# Reading a Nanobody Interface on a MIP18 Family-like Domain

## The starting design and its target

The target is a MIP18 family-like domain-containing protein, and the sequence used here may be only one domain of it.

Target sequence: MISKKDVLGELSLVIDPELNINIVDLGLIYDILIDQKKKSVEIVMTLTSPGCPLAIVFDEWVPNAAKKAAGVGEARVNLVWEPVWNPDKISENGKEELGILQ

The binder is a nanobody, a single antibody domain that usually meets its target through three loops, CDR1, CDR2 and CDR3, carried on a framework.

Starting nanobody: QVQLVESGGGLVQAGASLRLSCAASGSLDSSNILRMGWYRQAPGKQRELVAAIQVRRDRTNYADSVKGRFTISRDRAKNMVYLQMNSLKPEDTAVYYCNFVWLEGGELYVSWGQGTQVTVSS

Residue numbers simply count along each chain. How does this nanobody sit on the target? The model gives no placement worth trusting, so the starting contacts cannot be described. Nothing here was measured: the structures are models, and each verdict on binding comes from a computed interface score.

Each variant below is compared with the template, the best design so far, which at first is the starting design.

## The second loop and the tip of the third

Begin in CDR2 of the nanobody with R59K. Arg59 and Lys59 are both long and positively charged, and the unreliable starting placement does not show what Arg59 touches. Does it matter which of them carries the charge?

Result: the substitution is predicted to be tolerated, with no real change in rank, and the template stays as it is. In the variant's model, Lys59 forms a salt bridge with the target's Glu96. A likely reason for the tie is that either residue can offer a positive charge to that acid.

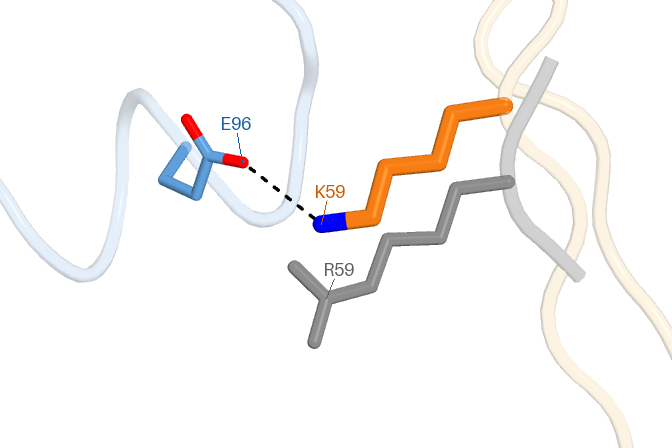
Close-up of R59K, with the old side chain in gray, the new one in orange and the target's Glu96 in blue. Here and below, any dashes link polar atoms that lie close in one sampled model; the description keeps to bonds found in a majority of the models.

Now move to the nanobody's CDR3 and E107G. Glu107 is negatively charged, glycine has no side chain at all, and the old residue's contacts are again unknown. What happens when the charge and the bulk go together?

Result: the variant is far superior by the score and becomes the template, so Gly107 is carried forward. Gly107 itself only grazes the target's Thr48 and Trp85, so the gain hardly comes from new contacts of its own. It may come from removing a charged side chain that is costly to bury beside Trp85.

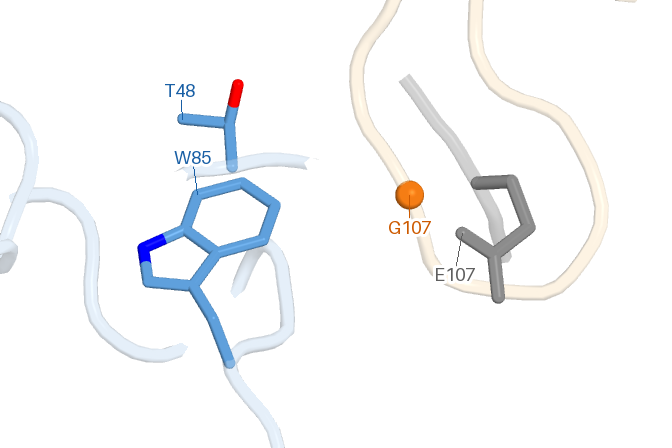
Close-up of E107G, with the target's Thr48 and Trp85.

Back in CDR2, D58G and R59K are made together. In the template, Asp58 has no lasting contact with the target, while Arg59 pairs with Glu96. What does a pair like this do, when one member removes an acid and the other keeps a positive charge?

Result: the variant is more likely to bind, by the model, and it becomes the template with Gly58 and Lys59. Lys59 keeps the salt bridge with Glu96, and Gly58 touches nothing consistently. The new contacts lie elsewhere on the nanobody: the Tyr39 side chain hydrogen-bonds to the backbone of the target's Glu18, and Leu49 rests against Asn20. Losing a negative charge close to the Glu96 pairing may help, but the substitutions came together and the credit cannot be divided.

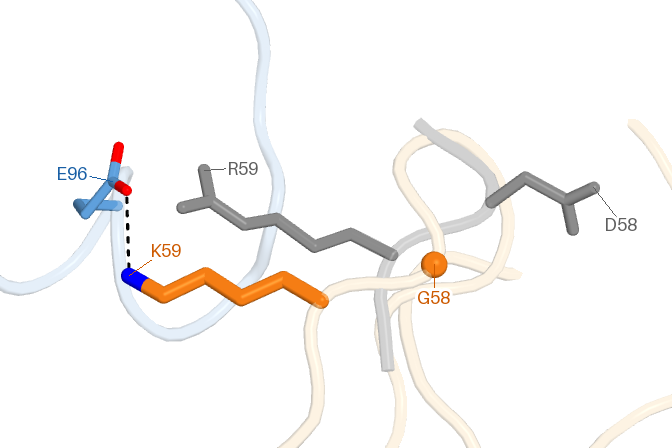
Close-up of D58G and R59K, with the target's Glu96.

## Inside CDR3, then across to CDR1

The next variant joins N99M and L103I in the nanobody's CDR3. In the template, the Asn99 side chain hydrogen-bonds to the backbone of the target's Glu18, and Leu103 lies against Pro87. Can a longer, greasier residue at 99 and a reshaped one at 103 serve as well?

Result: the variant is inferior by the score, and the template is kept. Met99 only brushes Glu18, Ile103 has no lasting contact, and the nanobody's Leu108 no longer rests on Thr48. Methionine's side chain cannot replace asparagine's hydrogen bond, which may explain part of the loss, though the share due to each substitution is unknown.

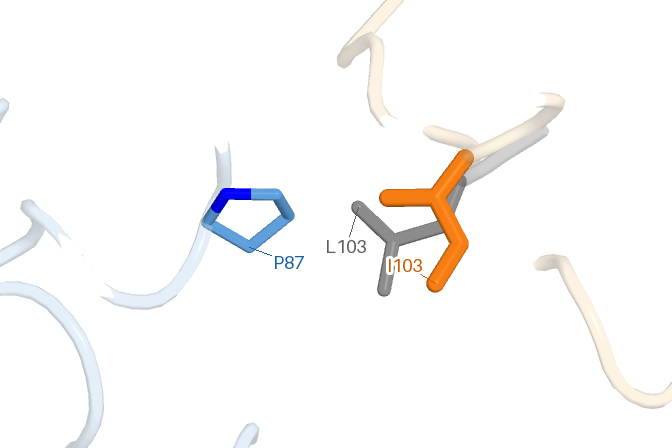
Close-up of L103I, from the variant that also carries N99M, with the target's Pro87.

What if tyrosine, a favorite residue in antibody loops, replaces two basic residues? The variant carries R35Y in CDR1 and K59Y in CDR2. In the template, the Arg35 side chain hydrogen-bonds to the backbone of the target's Leu19, and Lys59 forms its salt bridge with Glu96.

Result: this pair is predicted to be badly damaging, and the template does not change. The model no longer settles on a placement, so the new contacts cannot be read. Tyrosine brings no positive charge to answer Glu96, a plausible part of the problem, but the pair does not show which position matters more.

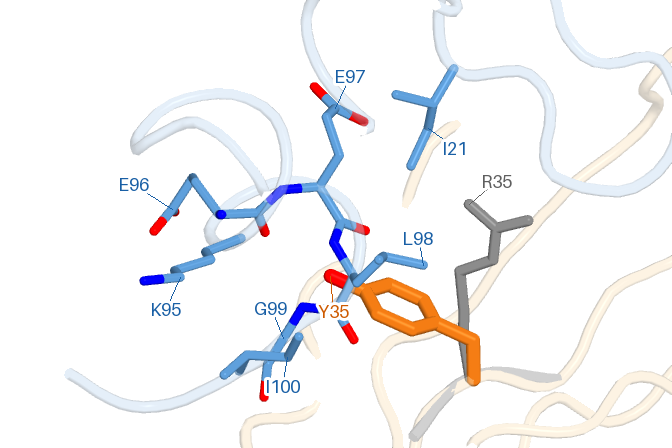
Close-up of R35Y, with the variant laid onto the earlier design's pose, near the target's Ile21, Glu96, Leu98 and Ile100.

## Position 106 and its neighbors across the loops

Gly106, in the nanobody's CDR3, comes only lightly near the target's Trp85, Asn86 and Pro87. Would a side chain there find something to hold? First comes G106Q, which adds a polar one.

Result: G106Q is neither better nor worse by the score, and glycine stays in the template. Gln106 now lies against Asn86, while Leu108 loses its contact with Thr48. The gain at one place may simply be offset by the loss at the other.

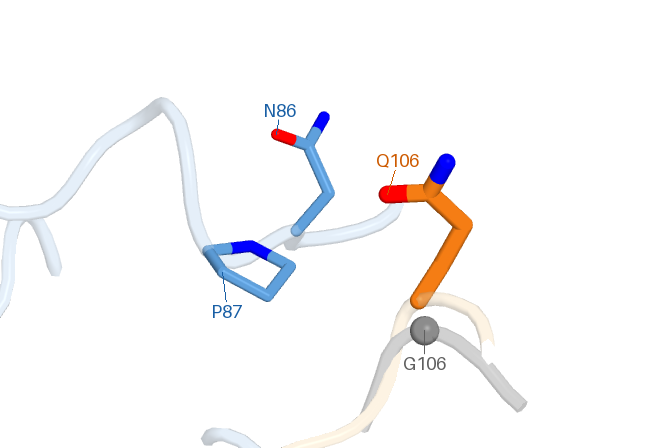
Close-up of G106Q, with the target's Asn86 and Pro87.

Perhaps a polar side chain is the wrong test. G106L starts from the same lightly placed glycine and adds a greasy, branched side chain instead. Does the change of character alter the answer?

Result: the substitution is predicted to be tolerated, level with the template, which remains in place. Leu106 also settles against Asn86, and again Leu108 gives up Thr48. The same trade-off is a fair inference.

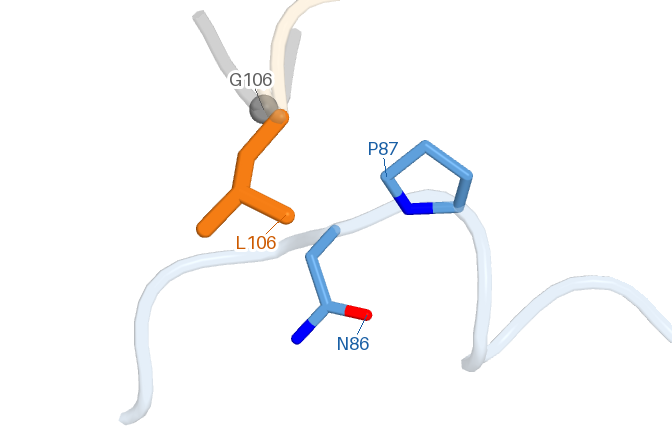
Close-up of G106L, with the target's Asn86 and Pro87.

Next, K59R and Y109F are combined. In the template, Lys59 in CDR2 holds its salt bridge with the target's Glu96, and Tyr109 in CDR3 lies on Ser49. One substitution keeps a positive charge, and the other keeps an aromatic ring but drops its hydroxyl. Are those the features that count?

Result: by the model, this variant is about as likely to bind as the template, which is retained. Arg59 still pairs with Glu96, and Phe109 still covers Ser49. Charge at 59 and a ring at 109 appear to be enough for these contacts.

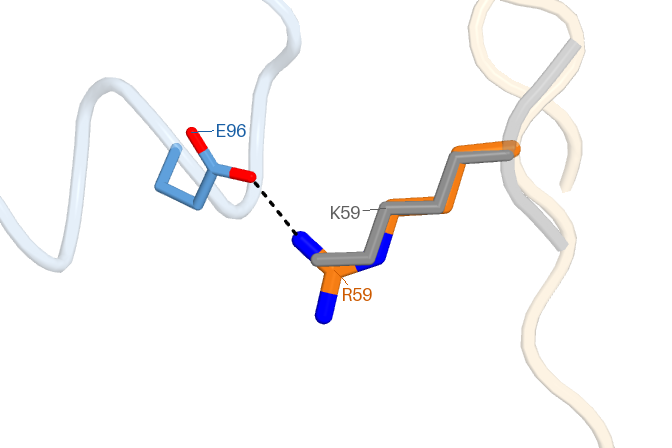
Close-up of K59R, from the variant that also carries Y109F, with the target's Glu96.

In CDR2, R57Q swaps a charged side chain for a neutral, polar one. The template's Arg57 forms a salt bridge with the target's Glu96 and also rests against Leu101. How much depends on that charge?

Result: the substitution is predicted to be tolerated, and Arg57 remains in the template. The Gln57 side chain hydrogen-bonds to the backbone of Gly99 and lies against Gly99 and Leu101. The new hydrogen bond may make up for the lost salt bridge.

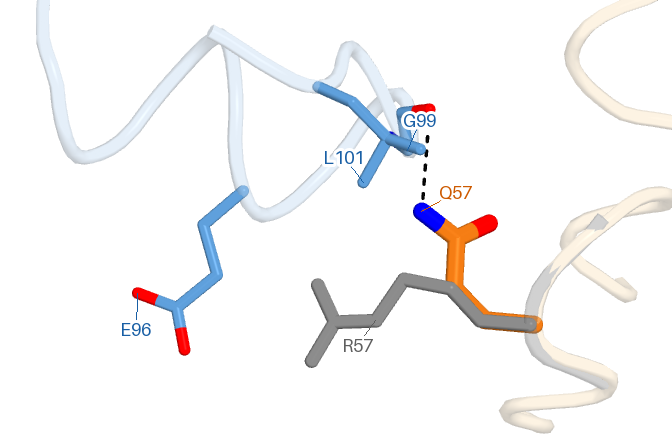
Close-up of R57Q, with the target's Glu96, Gly99 and Leu101.

Return to Gly106, still only skimming Trp85, Asn86 and Pro87. G106M brings a long, flexible, nonpolar side chain. Does extra reach change the balance?

Result: the variant matches the template by the score, and Gly106 stays. Met106 makes contact with both Asn86 and Pro87, yet the contact between Leu108 and Thr48 disappears once more. Added contact here seems to be paid for nearby.

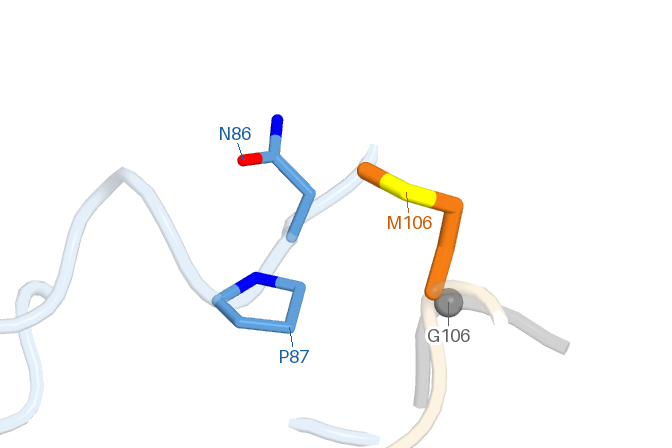
Close-up of G106M, with the target's Asn86 and Pro87.

## The far end of CDR3

Leu108 of the nanobody sits against the target's Leu19, Thr48 and Trp85, and its backbone hydrogen-bonds with Thr48. L108M keeps the side chain nonpolar but makes it longer and unbranched. Will the site accept it?

Result: L108M is predicted to be tolerated, no better and no worse, so leucine is kept. Met108 holds all those contacts, including the backbone hydrogen bonds, and also reaches Ile90 and Leu98. Both side chains are nonpolar, which probably suits these surroundings, but the extra reach earns no higher rank.

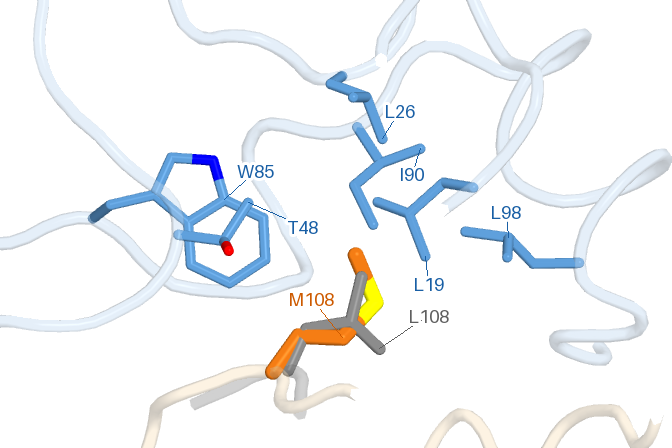
Close-up of L108M, with the target's Leu19, Thr48, Trp85, Ile90 and Leu98.

Q54F in CDR2 is now paired with V110K in CDR3. In the template, the Gln54 side chain hydrogen-bonds to the backbone of the target's Glu96 and Glu97 and lies over Leu98 and Gly99. Val110 rests on Glu18 and Leu19. Can an aromatic ring and a positive charge take over?

Result: the pair is far less likely to bind, by the model, and the template stands. No dependable placement remains from which to read new contacts. Phenylalanine's side chain cannot form glutamine's hydrogen bonds, a reasonable partial explanation, but V110K changes at the same time and the blame cannot be assigned.

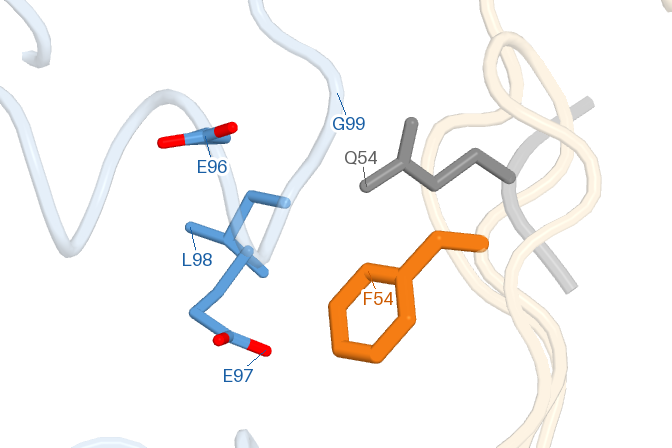
Close-up of Q54F, from the variant that also carries V110K, with the target's Glu96, Glu97, Leu98 and Gly99.

Two more CDR3 positions change together in V101P and Y109R. The template's Val101 touches the target's Leu19, and Tyr109 lies on Ser49. What comes of a rigid residue at one and a charged one at the other?

Result: the score puts this variant level with the template, which is not replaced. Pro101 meets both Leu19 and Leu98, whereas Arg109 only skims Ser49. Better contact at 101 may be balanced by poorer contact at 109, but this pair alone cannot prove it.

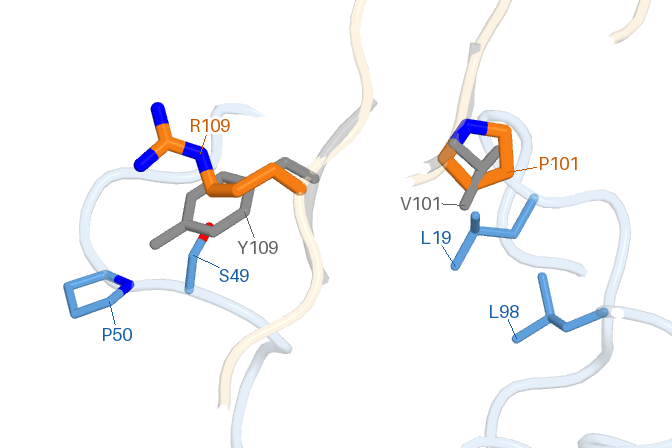
Close-up of V101P and Y109R, with the target's Leu19, Ser49, Pro50 and Leu98.

What does Leu108 need to be? L108N puts a shorter, polar side chain where leucine lies among Leu19, Thr48 and Trp85, with its backbone bonded to Thr48.

Result: L108N is predicted to be severely damaging, and Leu108 stays. The model finds no placement it can support, so Asn108 has no contacts to report. A polar amide is probably a poor match for the nonpolar surroundings of Leu19 and Trp85.

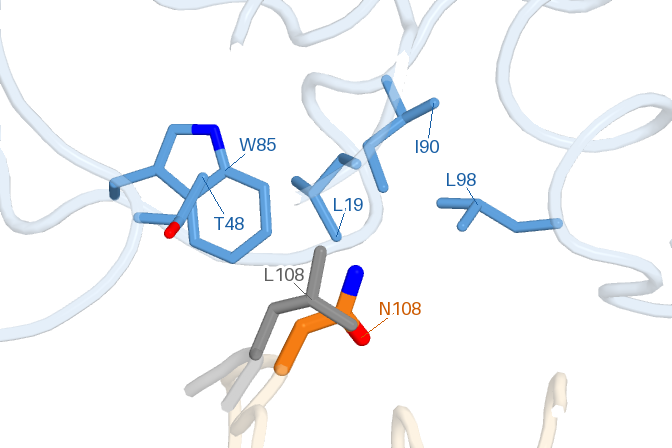
Close-up of L108N, with the variant laid onto the earlier design's pose, near the target's Leu19, Thr48, Trp85, Ile90 and Leu98.

V110H tests position 110 by itself. Val110 is small and nonpolar and lies against Glu18 and Leu19, while histidine is larger and polar. Is touching the same target residues enough?

Result: the variant is far inferior by the score, and valine is retained. His110 does still touch Glu18 and Leu19. The losses are elsewhere on the nanobody: Tyr39 and Asn99 no longer hydrogen-bond to the backbone of Glu18, and Leu49 leaves Asn20. The larger polar ring may disturb how the surrounding interface fits.

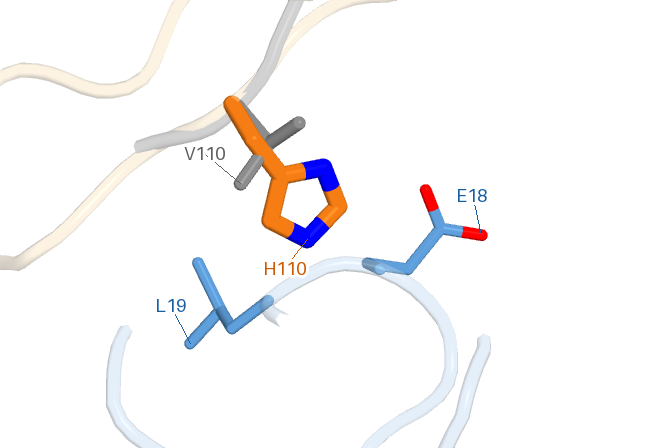
Close-up of V110H, with the target's Glu18 and Leu19.

## The near end of CDR3

Now V101P is tried alone, with Tyr109 left in place. Val101 touches the target's Leu19. What does proline do without a partner?

Result: V101P is predicted to be advantageous, and Pro101 enters the template. It rests on Leu19 much as valine did, so the contacts do not account for the gain. Proline's rigidity may help hold the loop ready. The contrast with the earlier pair also suggests that Y109R carried a cost.

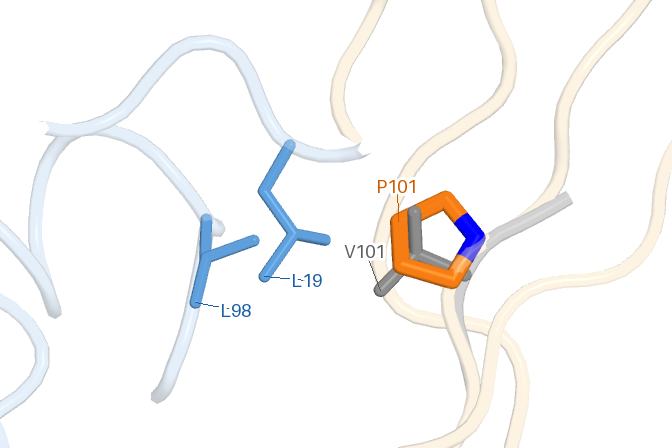
Close-up of V101P, with the target's Leu19 and Leu98.

Next door is W102Y, which exchanges one aromatic residue for a smaller one with a hydroxyl. Trp102 has no lasting contact with the target. Can a residue that touches nothing still matter?

Result: the variant is superior by the score and becomes the template. Tyr102 makes no lasting contact either, so the contacts leave this gain unexplained. An effect on the loop itself is possible, but not shown.

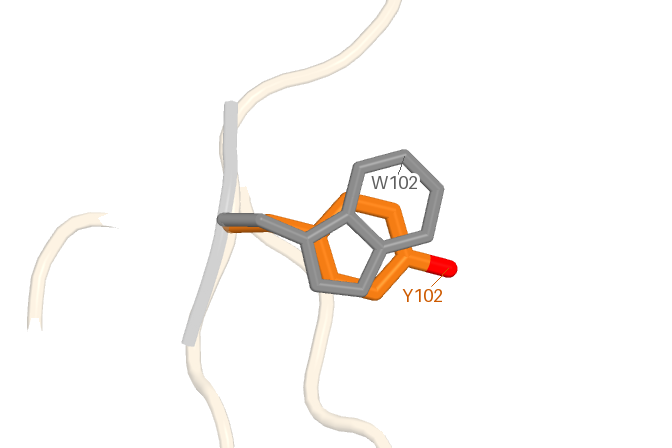
Close-up of W102Y, where no target residue is close enough to be drawn.

## The design that results

The best design overall is this last template, which carries D58G, R59K, V101P, W102Y and E107G. It is far superior to the starting design by the score, and its modelled placement is now one the computation supports with confidence.

Final nanobody: QVQLVESGGGLVQAGASLRLSCAASGSLDSSNILRMGWYRQAPGKQRELVAAIQVRRGKTNYADSVKGRFTISRDRAKNMVYLQMNSLKPEDTAVYYCNFPYLEGGGLYVSWGQGTQVTVSS

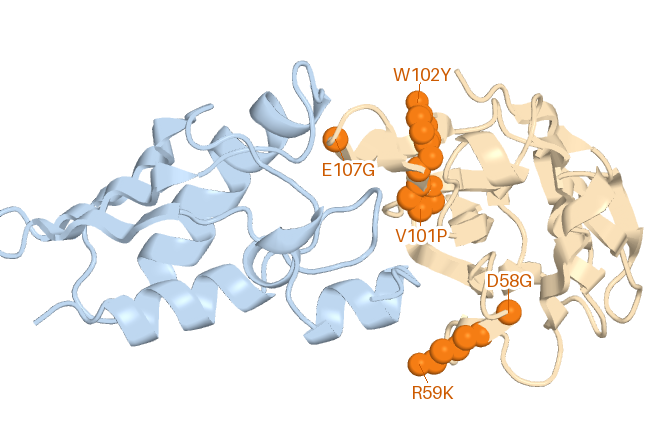
The whole final complex, with the target in pale blue, the nanobody in pale orange and the side chains that differ from the start as orange spheres.

## What this target wants from a binder

The predictions favor a nanobody that answers different parts of the target in different ways. Near the target's Glu96, they favor positive charge at position 59, where lysine and arginine perform alike. Arg57 shares that salt bridge, but glutamine is tolerated there. Gln54 adds hydrogen bonding to the backbone nearby, and its replacement by phenylalanine was tested only alongside V110K, so its own importance remains uncertain.

Around Leu19, Thr48 and Trp85, position 108 wants a nonpolar side chain: leucine and methionine are tolerated, while asparagine is predicted to be very damaging. Position 110 favors small, nonpolar valine. Histidine fails there on its own, and lysine fails as part of a pair. At 109, an aromatic ring over Ser49 looks preferable to arginine, though that rests on comparing a pair with a single substitution. Proline at 101 is favored beside Leu19.

Side chains that hydrogen-bond to the target's backbone also recur in the final model, from Arg35 to Leu19 and from Tyr39 and Asn99 to Glu18. Changes at 35 and 99 came only in losing pairs, so keeping these residues is prudent rather than proven.

What should be avoided? Chiefly a polar side chain at 108, a bulky polar one at 110 and the original glutamate at 107, where glycine is strongly favored. Filling position 106 brings contact but no predicted benefit. And not every gain comes from touching the target: W102Y is favored without doing so, a reminder that a contact list explains only part of a prediction.